Interviewer: The target is a bacterial DUF3303 domain-containing protein.

Its sequence is: MYFMNICTWSPEDEKEVEKRRANWKWPKGVNVICEFIDLQGCRAINVIEADASGLIASRKSWIDVMLFETFPVHPFGASKDLLKK

The starting antibody Fv is: VH: EVQLVESGGGLVQPGGSLRLSCAASGFTFSDKWMNWVRQAPGKGLEWVGEIRNKANSYTTHYAESVKGRFTISRDDSKNSLYLQMNSLKTEDTAVYYCARVKGPSTPFQPAGYIFDPWGQGTTVTVSS VL: DIVMTQTPLSLSVTPGQPASISCKSSQSLEDEDDYLHLNWVLQKPGQSPQRLIYEASYLASGVPDRFSGSGSGTDFTLKISRVEAEDVGVYYCMQGLSLPTFGQGTKLEIK

Co-folded model of the target and the binder:
Amino acid sequence: MYFMNICTWSPEDEKEVEKRRANWKWPKGVNVICEFIDLQGCRAINVIEADASGLIASRKSWIDVMLFETFPVHPFGASKDLLKK
Amino acid sequence: EVQLVESGGGLVQPGGSLRLSCAASGFTFSDKWMNWVRQAPGKGLEWVGEIRNKANSYTTHYAESVKGRFTISRDDSKNSLYLQMNSLKTEDTAVYYCARVKGPSTPFQPAGYIFDPWGQGTTVTVSS
Amino acid sequence: DIVMTQTPLSLSVTPGQPASISCKSSQSLEDEDDYLHLNWVLQKPGQSPQRLIYEASYLASGVPDRFSGSGSGTDFTLKISRVEAEDVGVYYCMQGLSLPTFGQGTKLEIK
């Protein structure tokens, strides 16, 4: 199942998030479709393919700094080719 | 820098009252849940109580040992947390710390209570 | 109230040797989404408490990787692979599943 995650954090944590992300790896079983950072800061957006356990595992180390908005998504329009593979 | 600075500690007689303050800086105070934790001389940490943010109706909770005697309040316009202590007992003698919940500010986030930062503490002595 | 029980209450360790601290809760600290509401807090001599580990096993920023946390359900462990002089202090486990409660603390000393 595909999930969109919108991750936000406080300005106080900007350097910590950048440093932690550089050394952090997605859990096994999580297929990362795309991962973007907001150039205005304090936000990241990703789309992943995972089950519930993979989704939770990907969040655990971040719960001290990140607020998550997560919802199921499905390929639409130009992105439908993702399902062919 | 994120900081919490407690003040208002002192010597007070049993049955007396004291008001502690905690000044916050370096973060959006109004979004955060705030807590008081105390430590009696030579003893461990004891949670005293909490006050939640405006989105959670400023709800307060207290440890049973202080319920009815202590009142937690906040002034978001002054980035300040307060602890009003009434009917003080000798067992209330402690260093009082304010602590911020660093995790999510909503009831739907799984972070729970992660305290960061803690203030430096202010000492309350209740003795005759 | 969730009761937190630490063992040992005092620990004296030769520098460079490992240390292990146990924390047991009176009920499971896992929530319905499998998050673990167990934190470790360190109070160094003469200092205020500081967070050390959250979610039972994740190190707070600036904590050396010689520290590790493990456990689930009701049984949790803090380990230091090689104790250093700056590690002295009192270690508390704390549950954050409900209104917070602390373990008694474990005093770590260098012998």

Every structure and outcome discussed here comes from computational prediction rather than measurement.

With each chain numbered sequentially, the first step is VH Q109Y, in CDR-H3. What happens?

Designer: It is expected to reduce affinity greatly. VH Gln109 hydrogen-bonds to the backbone of target Met66 and rests against target Leu67. With tyrosine there, no reliable binding pose emerges. A slender amide may reach that backbone in a way a bulky ring cannot. The starting design remains the running best.

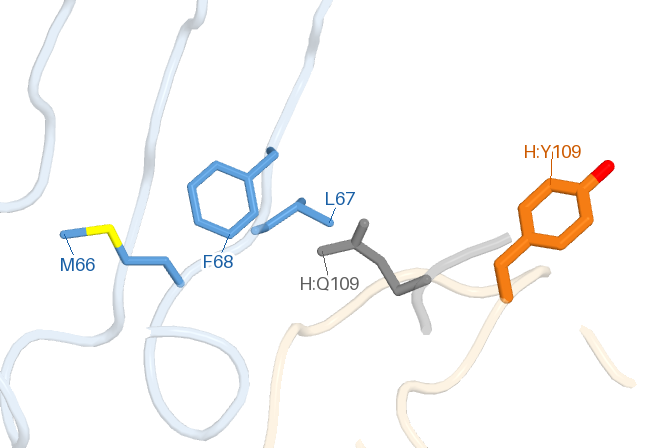
VH Q109Y is shown with the old side chain in gray, the new one in orange, and target Met66, Leu67 and Phe68 in blue. Here and below, any dashes link polar atoms that lie close in one sampled model; the discussion ignores those that don't recur across predictions.

Interviewer: What about VH K102L, in the same loop?

Designer: Predicted affinity falls sharply, so the lysine stays. VH Lys102 forms salt bridges with target Glu12 and Asp13 and lies against target Asp64. Leucine offers a hydrocarbon surface but no charge to complement this acidic patch, which may be why the variant cannot be placed on the target with confidence.

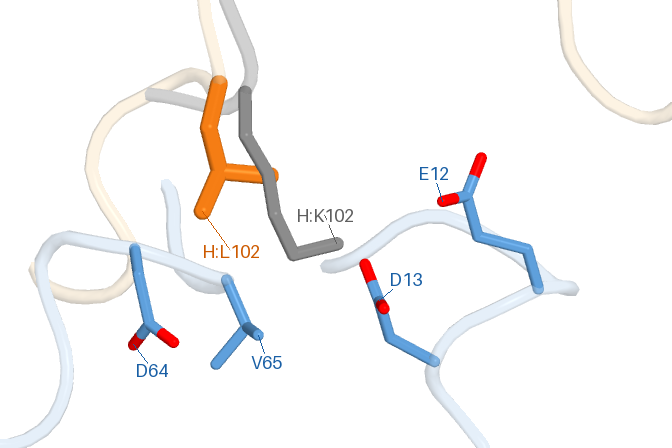
VH K102L is laid onto the earlier design's pose beside target Glu12, Asp13, Asp64 and Val65.

Interviewer: The next step pairs VH G103F in CDR-H3 with VL E55R in CDR-L2. How does it fare?

Designer: The pair is expected to reduce affinity substantially and is dropped. VH Gly103 only grazes target Ile63 and Asp64, while VL Glu55 sits against target Lys60 and Ile63 and forms a salt bridge with that lysine. The variant has no dependable pose. Arginine could repel the lysine, and phenylalanine could crowd the loop, but their effects cannot be separated.

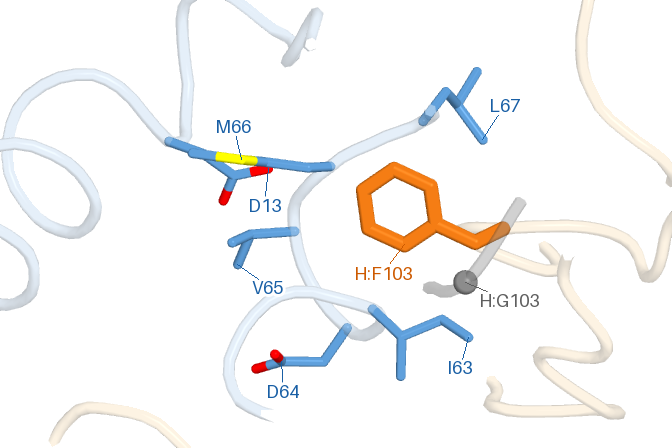
VH G103F appears with target Asp13, Ile63, Asp64, Val65, Met66 and Leu67.

Interviewer: And VH P104Y together with VH I114G, both in CDR-H3?

Designer: A large loss of affinity is predicted, and neither is kept. VH Pro104 contacts target Leu67, and VH Ile114 leans on target Ile63 and Asp64. After the replacements, the binding arrangement is uncertain. Losing proline frees the backbone, and glycine adds flexibility while removing a hydrophobic side chain, so either could unsettle the loop.

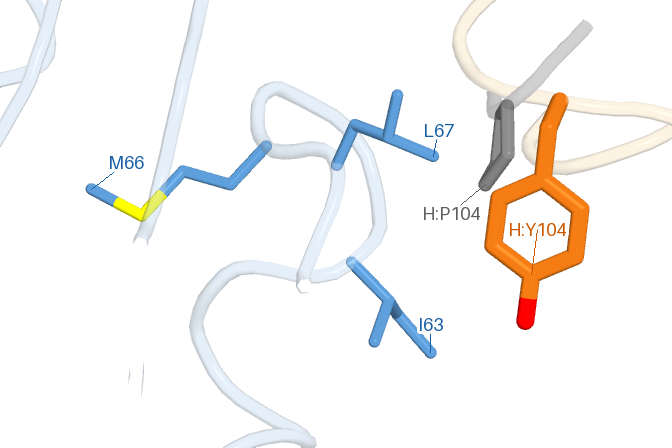
VH P104Y is drawn alongside target Ile63, Met66 and Leu67.

Interviewer: What comes of VL D33W in CDR-L1 combined with VL E55Y?

Designer: They are expected to reduce affinity markedly, leaving the running best unchanged. VL Asp33 makes only glancing contact with target Ile56, and tyrosine at VL position 55 cannot supply the salt bridge to target Lys60. No trustworthy pose results. Both variants lacking VL Glu55 fare badly, which suggests its charge matters, although each also carries another replacement.

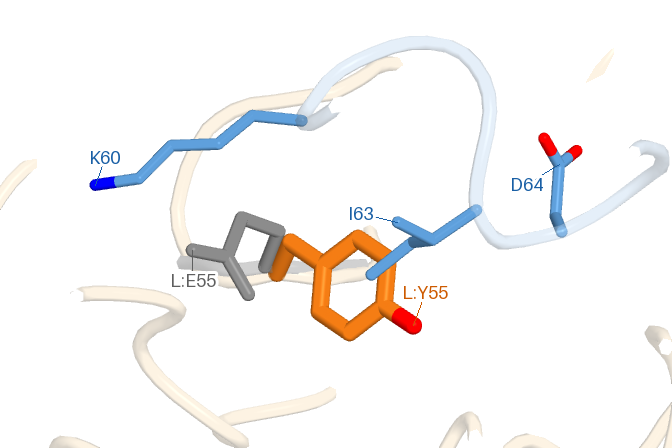
VL E55Y is overlaid on the earlier design's pose with target Lys60, Ile63 and Asp64.

Interviewer: How about VH G112P in CDR-H3 with VL S61Y in CDR-L2?

Designer: This combination is expected to enhance affinity and becomes the running best. VH Gly112 has no consistent target contact, whereas the proline settles against target Ile63. VL Ser61 hydrogen-bonds to target Glu16; the tyrosine instead lies along target Glu16 and Lys19 and hydrogen-bonds to the lysine.

Elsewhere, VH Lys32 gains a hydrogen bond to target Ser10 and a salt bridge to target Glu12, and VH Lys102 gains a salt bridge to target Glu16. Meanwhile, VH Ile114 loses its packing with target Ile63, as does VL Tyr35 with target Ile56 and Lys60. Proline may stiffen the loop, and the aromatic ring may cover the hydrocarbon stems of the charged residues, but neither replacement can take the credit alone.

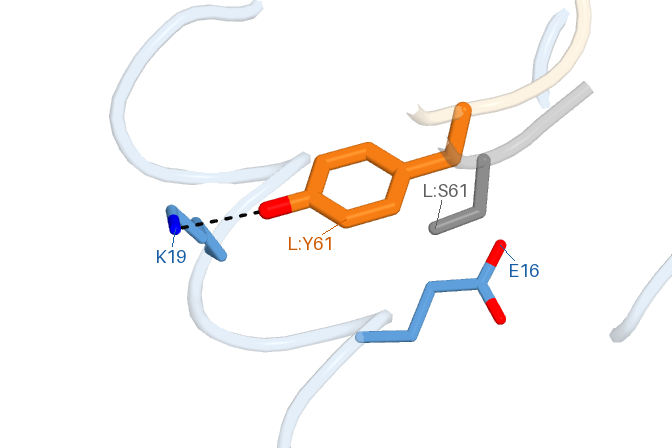
VL S61Y is shown with target Glu16 and Lys19.

Interviewer: On that background, what does VH F108Y do in CDR-H3?

Designer: Expected affinity is about the same. Neither ring makes a lasting contact with the target, so the added hydroxyl seems to have nothing there to engage. The running best keeps phenylalanine.

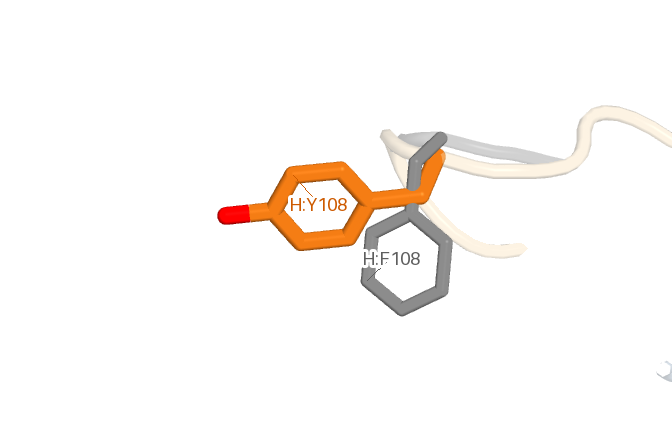
VH F108Y is shown with no target residue close enough to draw.

Interviewer: What is the result of VH W33D, in CDR-H1?

Designer: It is expected to enhance affinity greatly, and it is carried forward. Neither the tryptophan nor the aspartate touches the target consistently, so the contacts do not explain the result. Exchanging a large aromatic for a small acid might alter how the neighboring loops sit, but that is conjecture.

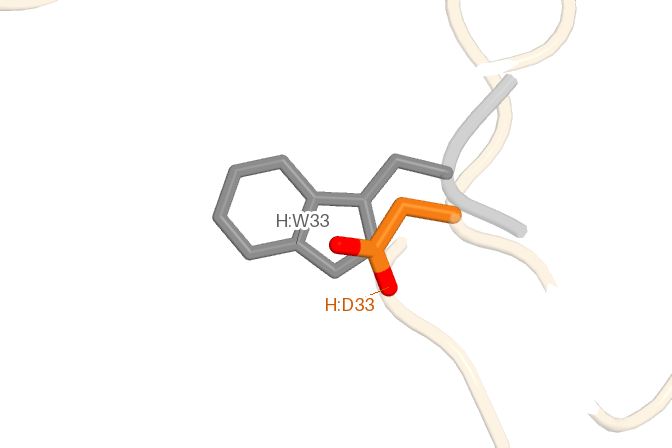
VH W33D appears without any target residue near enough to include.

Interviewer: And VL D34G, in CDR-L1?

Designer: Predicted affinity rises, making this the running best. VL Asp34 uses its backbone to hydrogen-bond with target Lys60, while glycine only brushes that residue. In exchange, VL Tyr35 regains its packing with target Ile56, and VL Glu55 picks up contact with target Ile63. Glycine's flexibility may let nearby side chains fit this hydrophobic surface more closely.

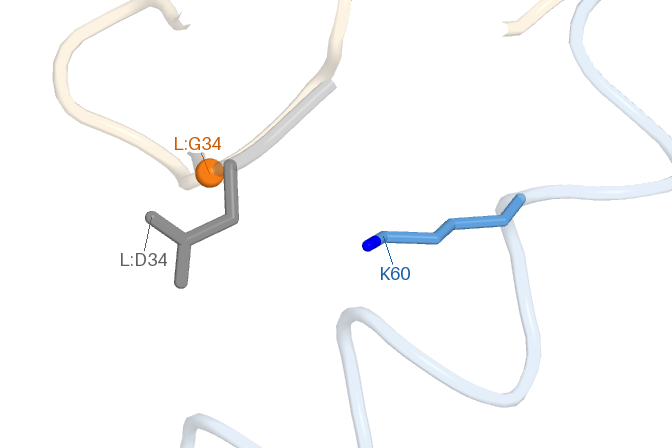
VL D34G is drawn next to target Lys60.

Interviewer: Back in CDR-H3, how does VH T106V compare?

Designer: The replacement is expected to reduce affinity, so threonine stays. Both side chains touch target Leu67, but with valine, VH Gln109 loses its hydrogen bonds to the backbone of target Met66 and Phe68. Valine is close to threonine in shape and lacks its hydroxyl, so that group may help hold the loop where the glutamine can reach the target.

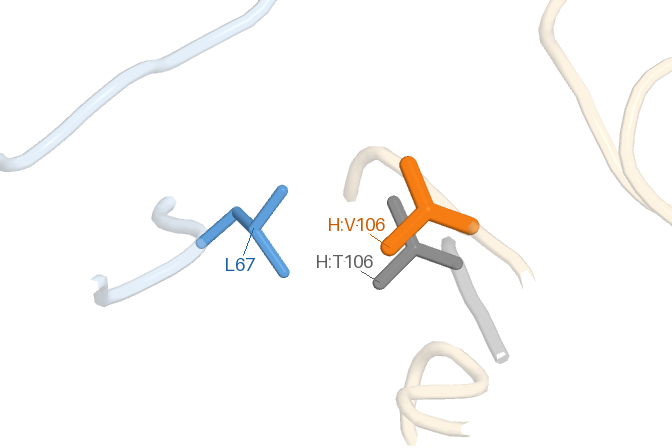
VH T106V is shown beside target Leu67.

Interviewer: What follows from VL Y58W, in CDR-L2?

Designer: A steep drop in affinity is expected, and the tyrosine is retained. VL Tyr58 lies against target Lys60 and Ser61. Tryptophan keeps the serine contact but trades the lysine for target Trp24. VL Gly34 gains a backbone hydrogen bond to target Lys60, while VL Tyr61 loses the contact it has with target Arg20 in the running best. The larger ring may shift CDR-L2 out of a close fit.

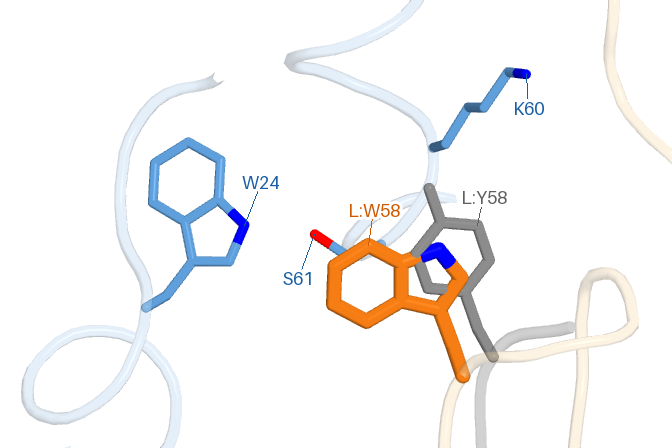
VL Y58W appears with target Trp24, Lys60 and Ser61.

Interviewer: What does VH P104A do?

Designer: It is expected to reduce affinity and is set aside. In the running best, VH Pro104 touches target Met66 and Leu67, but alanine reaches only the leucine. Farther away, VL Glu55 loses its salt bridge to target Lys60, and VL Tyr61 parts from target Arg20. The proline ring probably supplies both packing surface and a loop shape that helps seat the Fv.

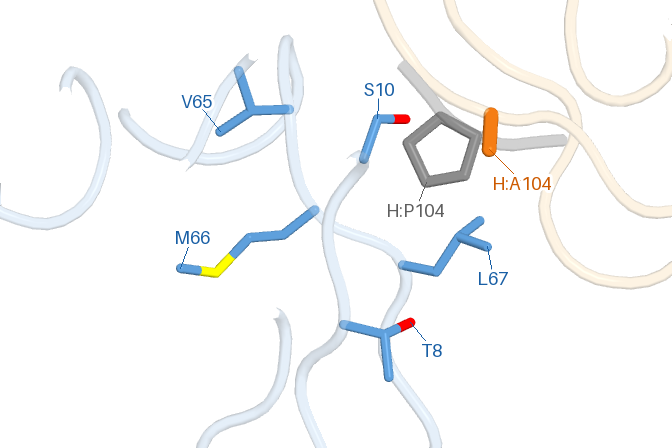
VH P104A is drawn with target Thr8, Ser10, Val65, Met66 and Leu67.

Interviewer: How does VH G26H fare, in CDR-H1?

Designer: It leaves predicted affinity essentially unchanged. Glycine and histidine alike just skim target Glu12, suggesting a peripheral position where the added ring contributes little. The running best keeps glycine.

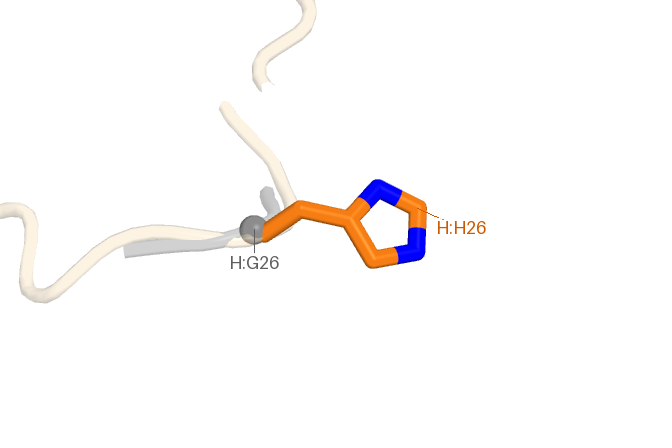
VH G26H is shown with no target residue within drawing distance.

Interviewer: And VL Y61F, in CDR-L2?

Designer: Affinity is expected to hold about steady, and tyrosine remains. Either ring lies across target Glu16, Lys19 and Arg20. The earlier hydrogen bond to that lysine is no longer seen in the running best, so the aromatic surface appears to matter more than the hydroxyl.

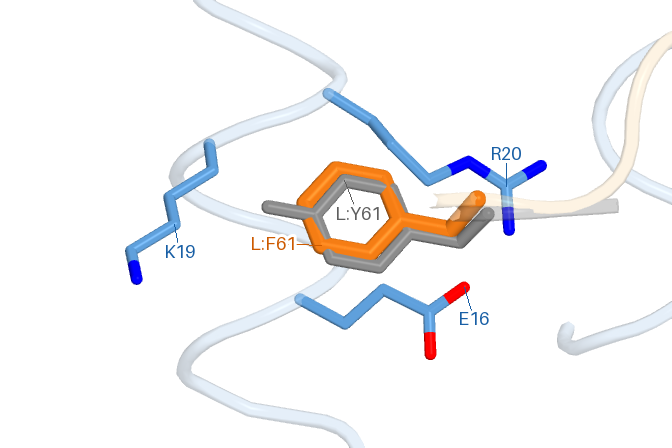
VL Y61F appears alongside target Glu16, Lys19 and Arg20.

Interviewer: What about VH P104F?

Designer: This is expected to reduce affinity severely, so proline is kept. Phenylalanine holds on to target Leu67 but contacts target Trp9 in place of Met66. VH Phe27 loses its packing with target Glu12, and VH Lys32 loses its bonds to target Ser10 and Glu12. VL Asp33 gains contact with target Ile56, and VL Gly34 a backbone hydrogen bond to target Lys60, apparently without compensating. Taken with alanine and the paired tyrosine replacement, this suggests that the site favors proline's compact, constrained ring.

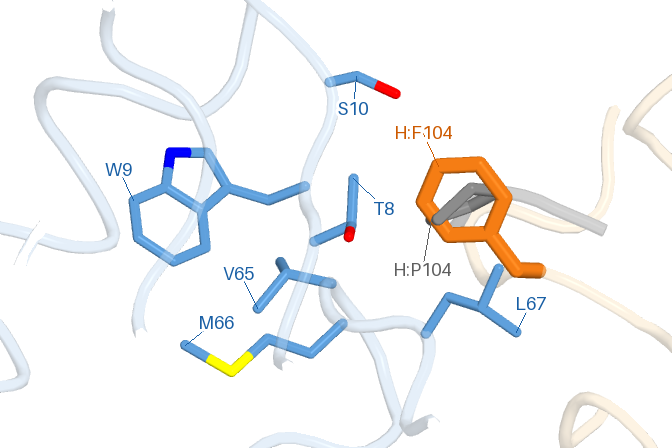
VH P104F is shown with target Thr8, Trp9, Ser10, Val65, Met66 and Leu67.

Interviewer: Which design ranks highest overall?

Designer: The one carrying VH W33D, VH G112P, VL D34G and VL S61Y. Together they are expected to enhance affinity greatly over the start, and the interface is predicted with confidence.

Its sequence is: VH: EVQLVESGGGLVQPGGSLRLSCAASGFTFSDKDMNWVRQAPGKGLEWVGEIRNKANSYTTHYAESVKGRFTISRDDSKNSLYLQMNSLKTEDTAVYYCARVKGPSTPFQPAPYIFDPWGQGTTVTVSS VL: DIVMTQTPLSLSVTPGQPASISCKSSQSLEDEDGYLHLNWVLQKPGQSPQRLIYEASYLAYGVPDRFSGSGSGTDFTLKISRVEAEDVGVYYCMQGLSLPTFGQGTKLEIK

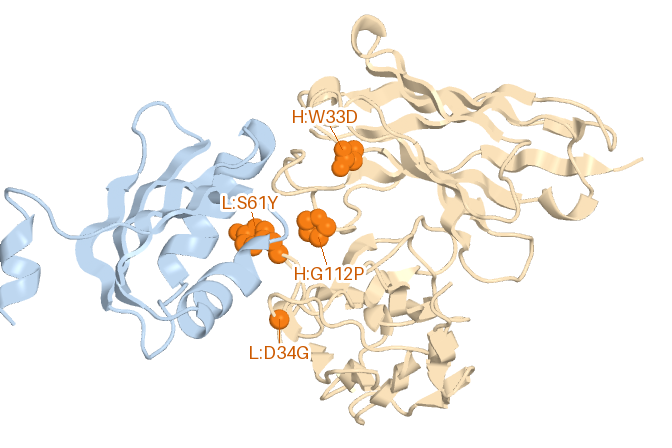
The whole final complex has the target in pale blue, the binder in pale orange, and side chains that differ from the start as orange spheres.

Interviewer: So what does this target want from a binder?

Designer: The predictions favor positive charge facing target Glu12, Asp13 and Glu16, supplied by VH Lys32, Arg100 and Lys102, and probably an acid at VL position 55 facing target Lys60. Along target Met66 to Phe68, they favor a well-shaped CDR-H3, with VH Pro104 and Thr106 for packing and the amide of VH Gln109 for backbone hydrogen bonds.

Target Ile63 is covered by nonpolar and aromatic side chains, including VH Pro112 and Ile114 and VL Tyr35 and Tyr54. VL Arg51 and Tyr54 also make polar contacts with target Asp64, though no step tests those positions. In CDR-L2, the predictions prefer tyrosine to tryptophan at VL position 58 and accept tyrosine or phenylalanine at VL position 61. They also favor VH Asp33 and VL Gly34, which make little or no direct contact.

The replacements to avoid, on these predictions, are those that remove a paired charge, disturb the backbone hydrogen bonds of VH Gln109, give up VH Pro104, or put a larger ring where the existing side chain already fits.